Designing a minibinder for a Faecalicoccus HAD-IA family hydrolase

How can a small protein grip a surface where hydrophobic side chains lie among charged and polar ones? It must cover the former without leaving the latter deprived of both water and a partner. That is the problem posed by this site on a HAD-IA family hydrolase from Faecalicoccus. All structures and binding effects described here are computed, and none is measured.

Target sequence: MKKYLIFDFDGLILDTEYAWYLAYKQWFMEYYQFELDLNLFISCVGTTNHKFLEECSRLLEVNIDPKQFKEETNRILFDLCSTLSPMDGVYELLNYAKSKSIVCSIVSNSPKSWSIPHLIRNEILDKFDLIITPLIRDEMKPSSLMYKKLMRFYDSKPEEILVLEDSPSGLKSAVKAGLDVAIIENRLTKYMVFEDEMKYKFKSLKEVIKAL

Starting binder sequence: MTREERIEILKKKYPNILKNLPTEEEKEKFLKDLSEVLDYLEKNGIKGKVKIYFVGGDGNDEPLEVDIKRKK

Predicted starting complex, target first:
Amino acid sequence: MKKYLIFDFDGLILDTEYAWYLAYKQWFMEYYQFELDLNLFISCVGTTNHKFLEECSRLLEVNIDPKQFKEETNRILFDLCSTLSPMDGVYELLNYAKSKSIVCSIVSNSPKSWSIPHLIRNEILDKFDLIITPLIRDEMKPSSLMYKKLMRFYDSKPEEILVLEDSPSGLKSAVKAGLDVAIIENRLTKYMVFEDEMKYKFKSLKEVIKAL
Amino acid sequence: MTREERIEILKKKYPNILKNLPTEEEKEKFLKDLSEVLDYLEKNGIKGKVKIYFVGGDGNDEPLEVDIKRKK
Repeated sequence: MKKYLIFDFDGLILDTEYAWYLAYKQWFMEYYQFELDLNLFISCVGTTNHKFLEECSRLLEVNIDPKQFKEETNRILFDLCSTLSPMDGVYELLNYAKSKSIVCSIVSNSPKSWSIPHLIRNEILDKFDLIITPLIRDEMKPSSLMYKKLMRFYDSKPEEILVLEDSPSGLKSAVKAGLDVAIIENRLTKYMVFEDEMKYKFKSLKEVIKAL
Repeated sequence: MTREERIEILKKKYPNILKNLPTEEEKEKFLKDLSEVLDYLEKNGIKGKVKIYFVGGDGNDEPLEVDIKRKK
């Protein structure tokens, strides 16, 4: 019987990963009339901005200022994300969990200053009992350390926990902690390579109820 | 409240978390993150009561209590 439901934030509660793509796409269209396709974006995700910008600079035969790129794309990202609603099934799943006394928590690589404003705006902060983010870089996914902290905090057994994720690094993190994972598909999922075994693969959070 | 005043309050509130962070840079990141959350709440007039738990390396960290206005 699952007692705990653990949510990723980016690409799971809010479609922030696609918003990053849109911010980059908008920037390249404005400055270079270059349509950044999703495949190119995905192939460079997880590298430093320098590596991504070096590749784009080579392709476009230009010199892209990394500071200008970061500042301007962050501004676009902030605007795109400022009005985002939760992804399909978030409210339904949180309400279902409450009705079954299932405790919901968040484990995210993003800082609390990123996620909490969105949780408040969408009126779901109070649905989460615990929010864990890295205190140090070594705790970031794919490390299992944040999930191990969560298990210690609740004095829980691994079989009592279901993790909801959208990414390979999140899957690896939870699997290394011995936890069951449901991968929830989003617009980027088909471009990702999952090397670890997931227990479920669902098209939306609505379907998670099937596993509870 | 200024960011600096808020950081001093947070230092007094979370000595156990800060003690367990290995570098000054990591302590500064922790304080910056929390101060930005609290600045957001103050700027937007958000009040209510909810506890946001922070789990440190030794398990002794106290939660951040946040007043969040709720419509009943």

The binder has 72 residues, so every residue numbered above 100 belongs to the target. Each variant is made from and compared with the baseline, the best design up to that point.

1. What does L21Q/E36V/I68T do to the starting design? Result: It is expected to reduce affinity greatly. In the baseline, Leu21 rests on Leu135, Glu36 hydrogen-bonds to Ser113, and Ile68 touches Leu125. The variant cannot be placed reliably on the target. Making two hydrophobic residues polar while removing a hydrogen-bond acceptor could explain this, but the effects cannot be separated.

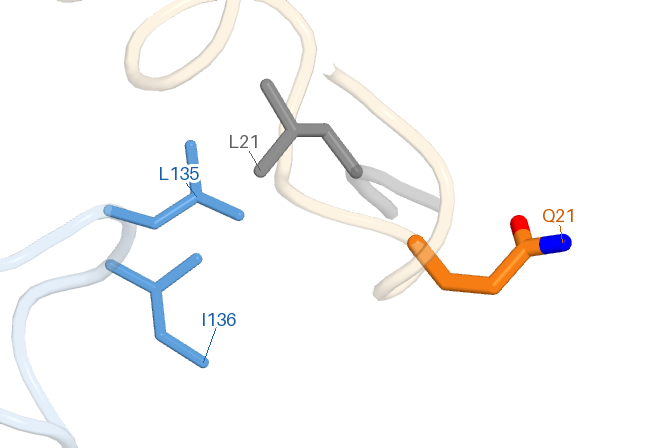
L21Q is shown near target Leu135 and Ile136, with the old side chain gray, the new one orange and target residues blue. In every panel, a dashed line is a polar contact in that particular model; a bond that most other predictions lack is treated as absent in the text.

2. How does Y40K, in the binder's third helix, fare? Result: Affinity is expected to fall sharply. Tyr40 lies against Pro117 and Ile120 on a target helix, whereas the lysine variant has no dependable binding orientation. A flexible, charged side chain is probably a poor substitute for a ring on this nonpolar patch.

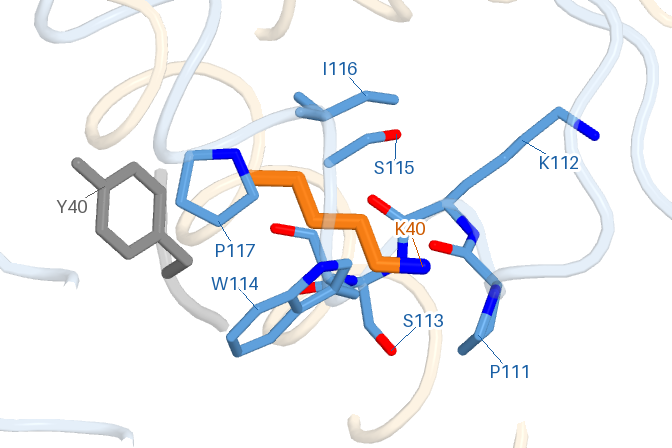
Y40K is overlaid on the baseline pose, with target residues Pro111 through Pro117.

3. What follows from I17L/V55Q/I68F? Result: The combination is expected to reduce affinity substantially. Val55, in the first strand, touches Phe153 and makes a backbone hydrogen bond to Lys149. Gln55 loses both interactions and simply leans on Lys149. Leu17 gives up the contact that Ile17 has with Leu135, while Phe68 still reaches Leu125. The losses at 17 and 55 are the likelier causes.

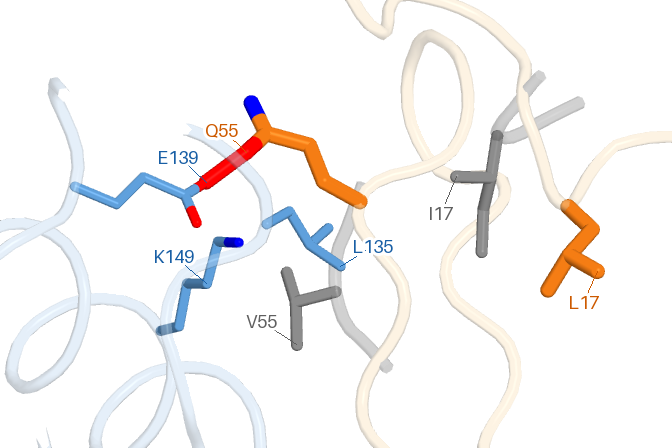
V55Q and I17L appear with target Leu135, Glu139 and Lys149, the old binder overlaid on the new pose.

4. What is the effect of F54V in the first strand? Result: This replacement is expected to enhance affinity, and it enters the baseline. Phe54 lies against Lys112, while Val54 has no persistent target contact, so the contacts do not explain the gain. Valine's general preference for strands may contribute.

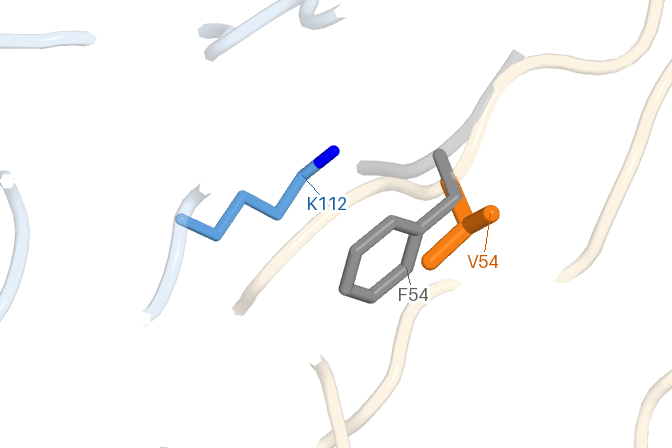
F54V is shown with target Lys112.

5. How does E36D/L41I/G57L compare? Result: It is expected to enhance affinity, and all three replacements carry forward. Loop residue Gly57 only grazes Lys149 and Arg152, but Leu57 settles against Leu135, Ile136 and Glu139, and neighboring Gly56 gains a backbone hydrogen bond to Lys149. Ile41 meets Ile120 more fully than Leu41 does. These gains plausibly outweigh the Ser113 hydrogen bond lost by the shorter Asp36, though no replacement is tested alone.

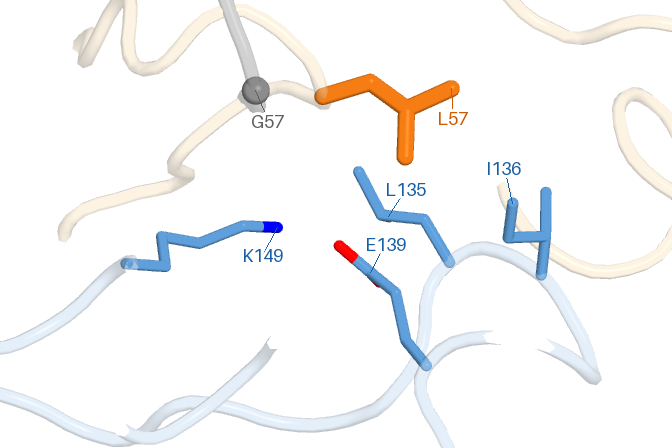
G57L is shown with target Leu135, Ile136, Glu139 and Lys149.

6. What happens when Y40F removes a hydroxyl group? Result: Affinity is expected to stay about the same, and the baseline keeps Tyr40. Phenylalanine covers Pro117 and Ile120 as tyrosine does, and Val50 makes fuller contact with Leu125. The ring therefore seems to matter more than its hydroxyl.

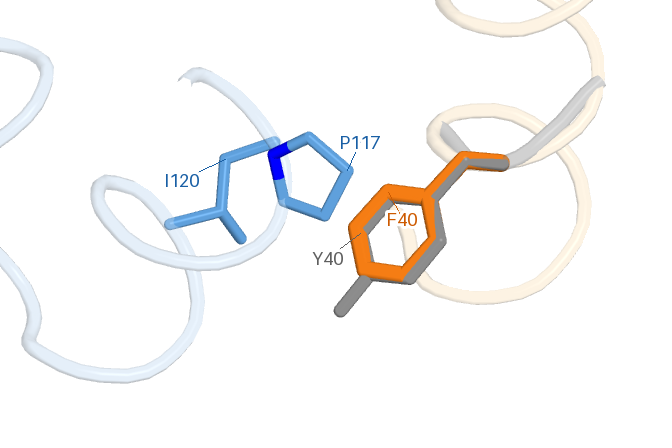
Y40F appears beside target Pro117 and Ile120.

7. What does P22F/D36E/V55E do? Result: A large reduction in affinity is expected. In the baseline, Pro22 touches Ile136, Asp36 brushes Ser113, and Val55 sits against Lys149 and Phe153. No convincing complex emerges for the variant. Glu36 is tolerated in earlier designs, so suspicion falls on the bulky loop residue at 22 or the charge placed beside Phe153.

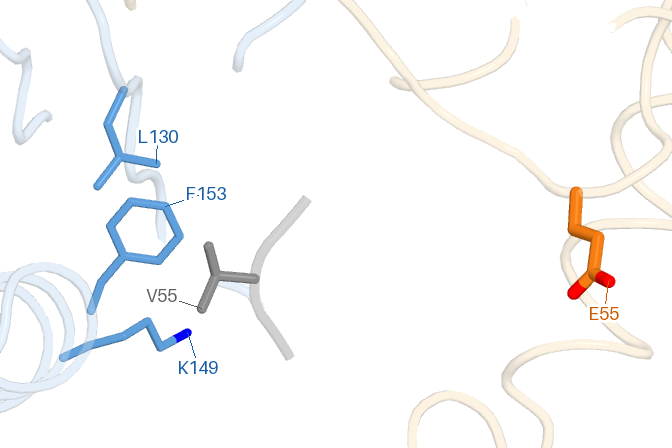
V55E is overlaid on the baseline pose, with target Leu130, Lys149 and Phe153.

8. How does the binder respond to Y14F/I46L/V50Y? Result: The set is expected to enhance affinity and joins the baseline. Val50, in the first strand, hardly reaches Leu125, whereas Tyr50 spans Ile120 and Leu125. Position 46 loses its Ile120 contact, and position 14 has no lasting contact either way. Broader coverage by the ring is a reasonable explanation, although its share is not isolated.

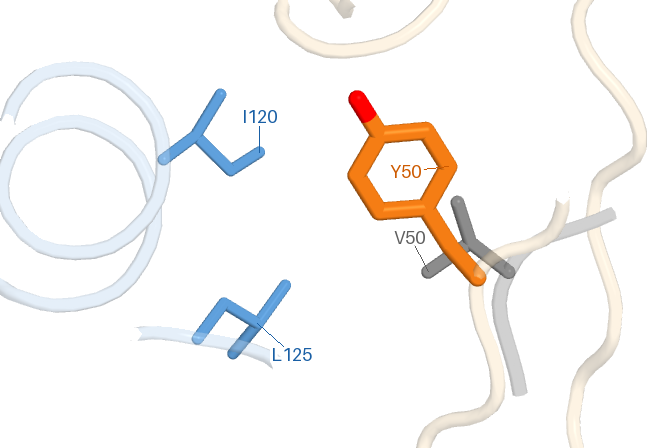
V50Y is shown with target Ile120 and Leu125.

9. What comes of N20S/V55P/I68D? Result: It is expected to reduce affinity greatly. The binder adopts a different orientation, with Ser20 now against Phe153. Pro55 keeps neither valine's contacts with Lys149 and Phe153 nor its backbone hydrogen bond. Position 68 has no stable contact before or after. Proline may disturb the strand, but the rearrangement could involve any of the three replacements.

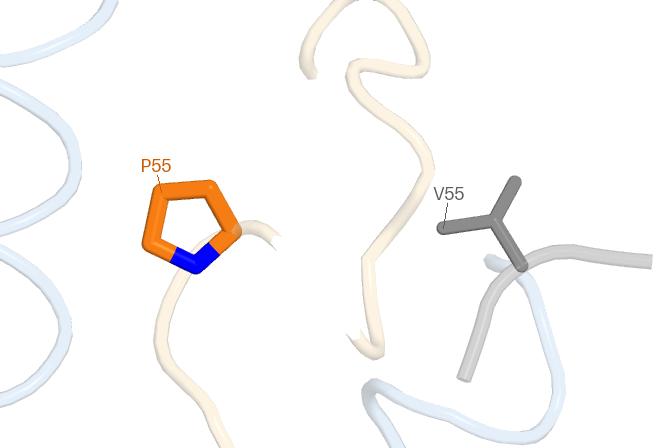
V55P is shown with the old binder overlaid on the new pose and no target residue near enough to draw.

10. What if D36E/Y50V/L57G restores three starting residues? Result: This is expected to reduce affinity. Glu36 recovers its hydrogen bond to Ser113, but Val50 does not reach Ile120, Gly57 leaves Leu135, Ile136 and Glu139, and Gly56 loses its bond to Lys149. New contacts from Leu46 to Ile120 and Tyr53 to Leu130 apparently do not compensate. Together, the larger side chains at 50 and 57 seem worth more than the recovered bond.

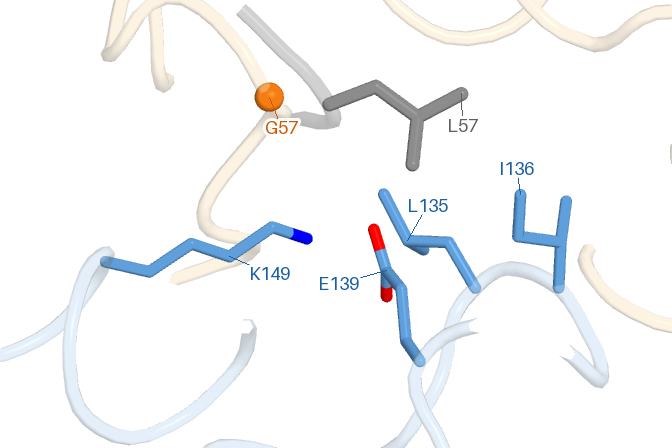
L57G appears with target Leu135, Ile136, Glu139 and Lys149.

11. How does D33P/D36V/D61E perform? Result: Affinity is expected to drop steeply. Asp33, in the third helix, hydrogen-bonds to the backbone of Lys112 and Ser113 and to the Ser113 side chain, as suits a carboxylate at the start of a target helix. Pro33 only touches Pro111 and may also distort its own helix. Val36 contacts Ser113 and Glu61 stays on Phe153, while Ile52 leaves Lys112 and Tyr53 leaves Phe153. Losing the aspartate's bonds is the likeliest cause.

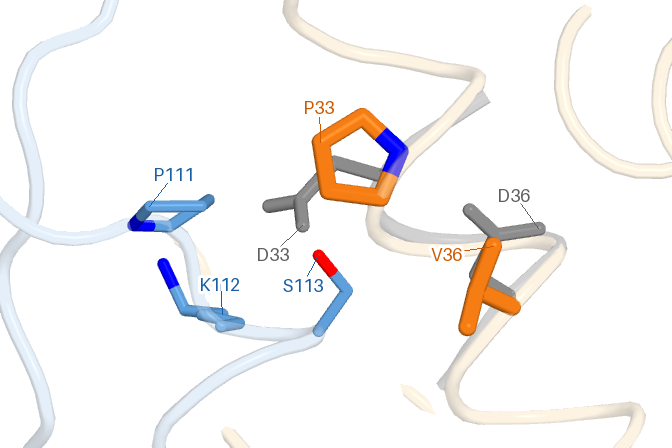
D33P and D36V are shown with target Pro111, Lys112 and Ser113.

12. What is the outcome of L21D/Y40F/K72E? Result: The trio is expected to reduce affinity severely. Asp21 loses leucine's contact with Leu135, and the binder shifts. Val55 gives up its hydrogen bond to Lys149, and Ile52 and Tyr53 part from Lys112 and Phe153. Ile68 now meets Ile116 and Lys69 forms a salt bridge with Asp129, evidently without making up the difference. Since Y40F alone is neutral and position 72 makes no regular contact, the charge at 21 is the main suspect.

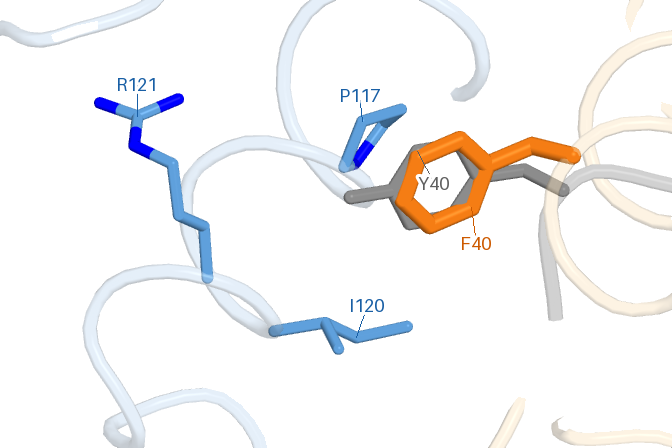
Y40F is shown with target Pro117, Ile120 and Arg121.

13. Where does I17L/Y40I/N60D lead? Result: It is expected to reduce affinity. Ile40 touches Ser113 and Pro117 but misses Ile120, which Leu46 picks up. Position 17 still only skims Leu135, and position 60 remains without a steady partner. A branched side chain at 40 may bridge this patch less well than a ring.

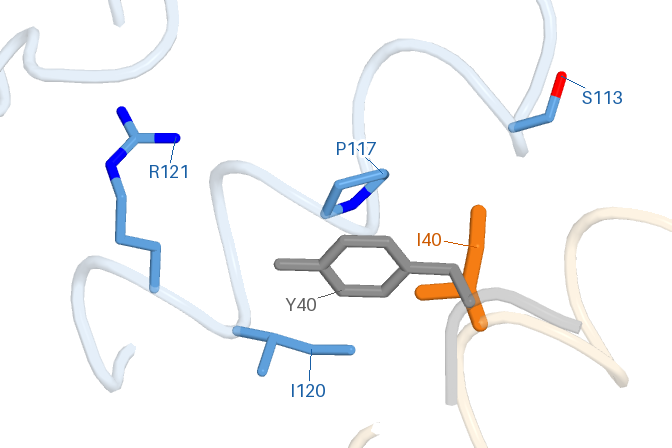
Y40I appears with target Ser113, Pro117, Ile120 and Arg121.

14. What does V55P do alone? Result: Reduced affinity is expected. Pro55 retains the contacts with Lys149 and Phe153 and the backbone hydrogen bond, and it adds Leu130, so the contacts do not account for the decline. Strain in the strand is one possibility. The larger loss in variant 9 probably depends on the accompanying replacements as well.

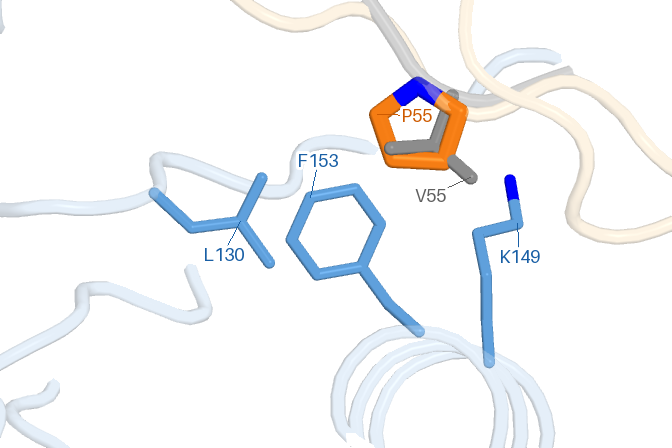
V55P is shown with target Leu130, Lys149 and Phe153.

15. How does L21V/D33Y/Y40I fare? Result: It is expected to reduce affinity greatly. No trustworthy binding arrangement is found. The replacements shorten the side chain on Leu135, remove the carboxylate bonded to Lys112 and Ser113, and take the ring off Pro117 and Ile120. Disturbing three contact regions at once is probably more than the interface can absorb.

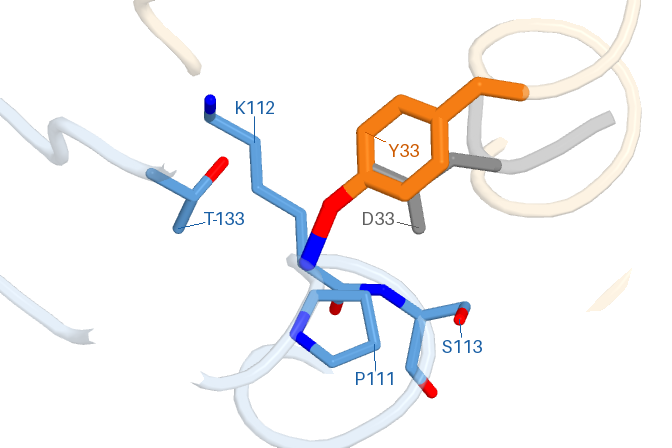
D33Y appears with target Pro111, Lys112, Ser113 and Thr133.

16. What is the effect of P63F/D67E/I68D? Result: The combination is expected to enhance affinity and is kept. None of these positions, in the second strand and the following loop, contacts the target consistently before or after. Elsewhere, Leu46 regains Ile120, and Tyr50 meets Asp126 and hydrogen-bonds to the Phe128 backbone, while Gly56 loses its bond to Lys149. The benefit appears indirect, perhaps through an adjustment of the binder's fold.

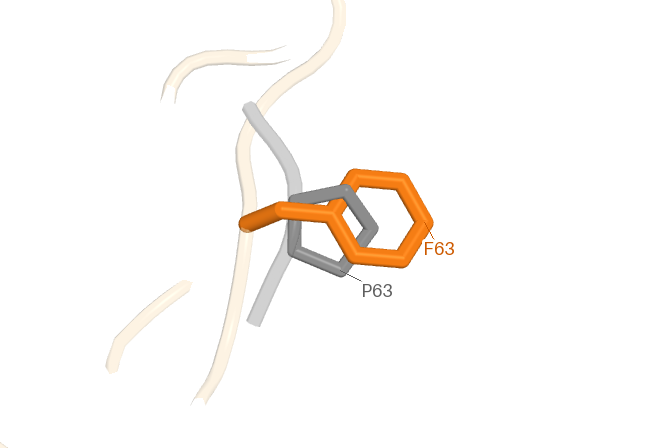
P63F is shown with no target residue close enough to draw.

Variant 16 is the best design overall, with predicted binding far better than at the start and a confidently modelled interface. It carries Y14F/E36D/L41I/I46L/V50Y/F54V/G57L/P63F/D67E/I68D.

Final binder sequence: MTREERIEILKKKFPNILKNLPTEEEKEKFLKDLSDVLDYIEKNGLKGKYKIYVVGLDGNDEFLEVEDKRKK

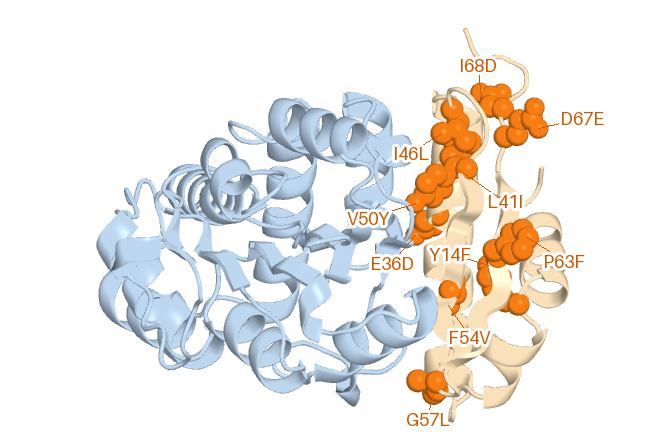
The final complex shows the target in pale blue and the binder in pale orange, with side chains that differ from the start as orange spheres.

For this target, the predictions favor a polar anchor supported by hydrophobic contacts. The anchor is Asp33, bonded to Lys112 and Ser113, with Val37 and Ile52 packed nearby. An aromatic ring at 40 suits Pro117 and Ile120, backed by aliphatic residues at 41 and 46. Tyr50 covers Leu125 and bonds to the Phe128 backbone, while Lys47 pairs with Glu123. The Leu135 and Ile136 patch takes mainly nonpolar partners: Leu21, Pro22, Phe30, Val54 and Leu57. Val55 combines a backbone bond to Lys149 with contact on Phe153, which Tyr53 and Asp61 also touch.

Single replacements argue against lysine at 40 and proline at 55. Combined replacements suggest, less firmly, avoiding polar or charged residues at 21 and 55, losing the carboxylate at 33, or shrinking the side chains at 50 and 57.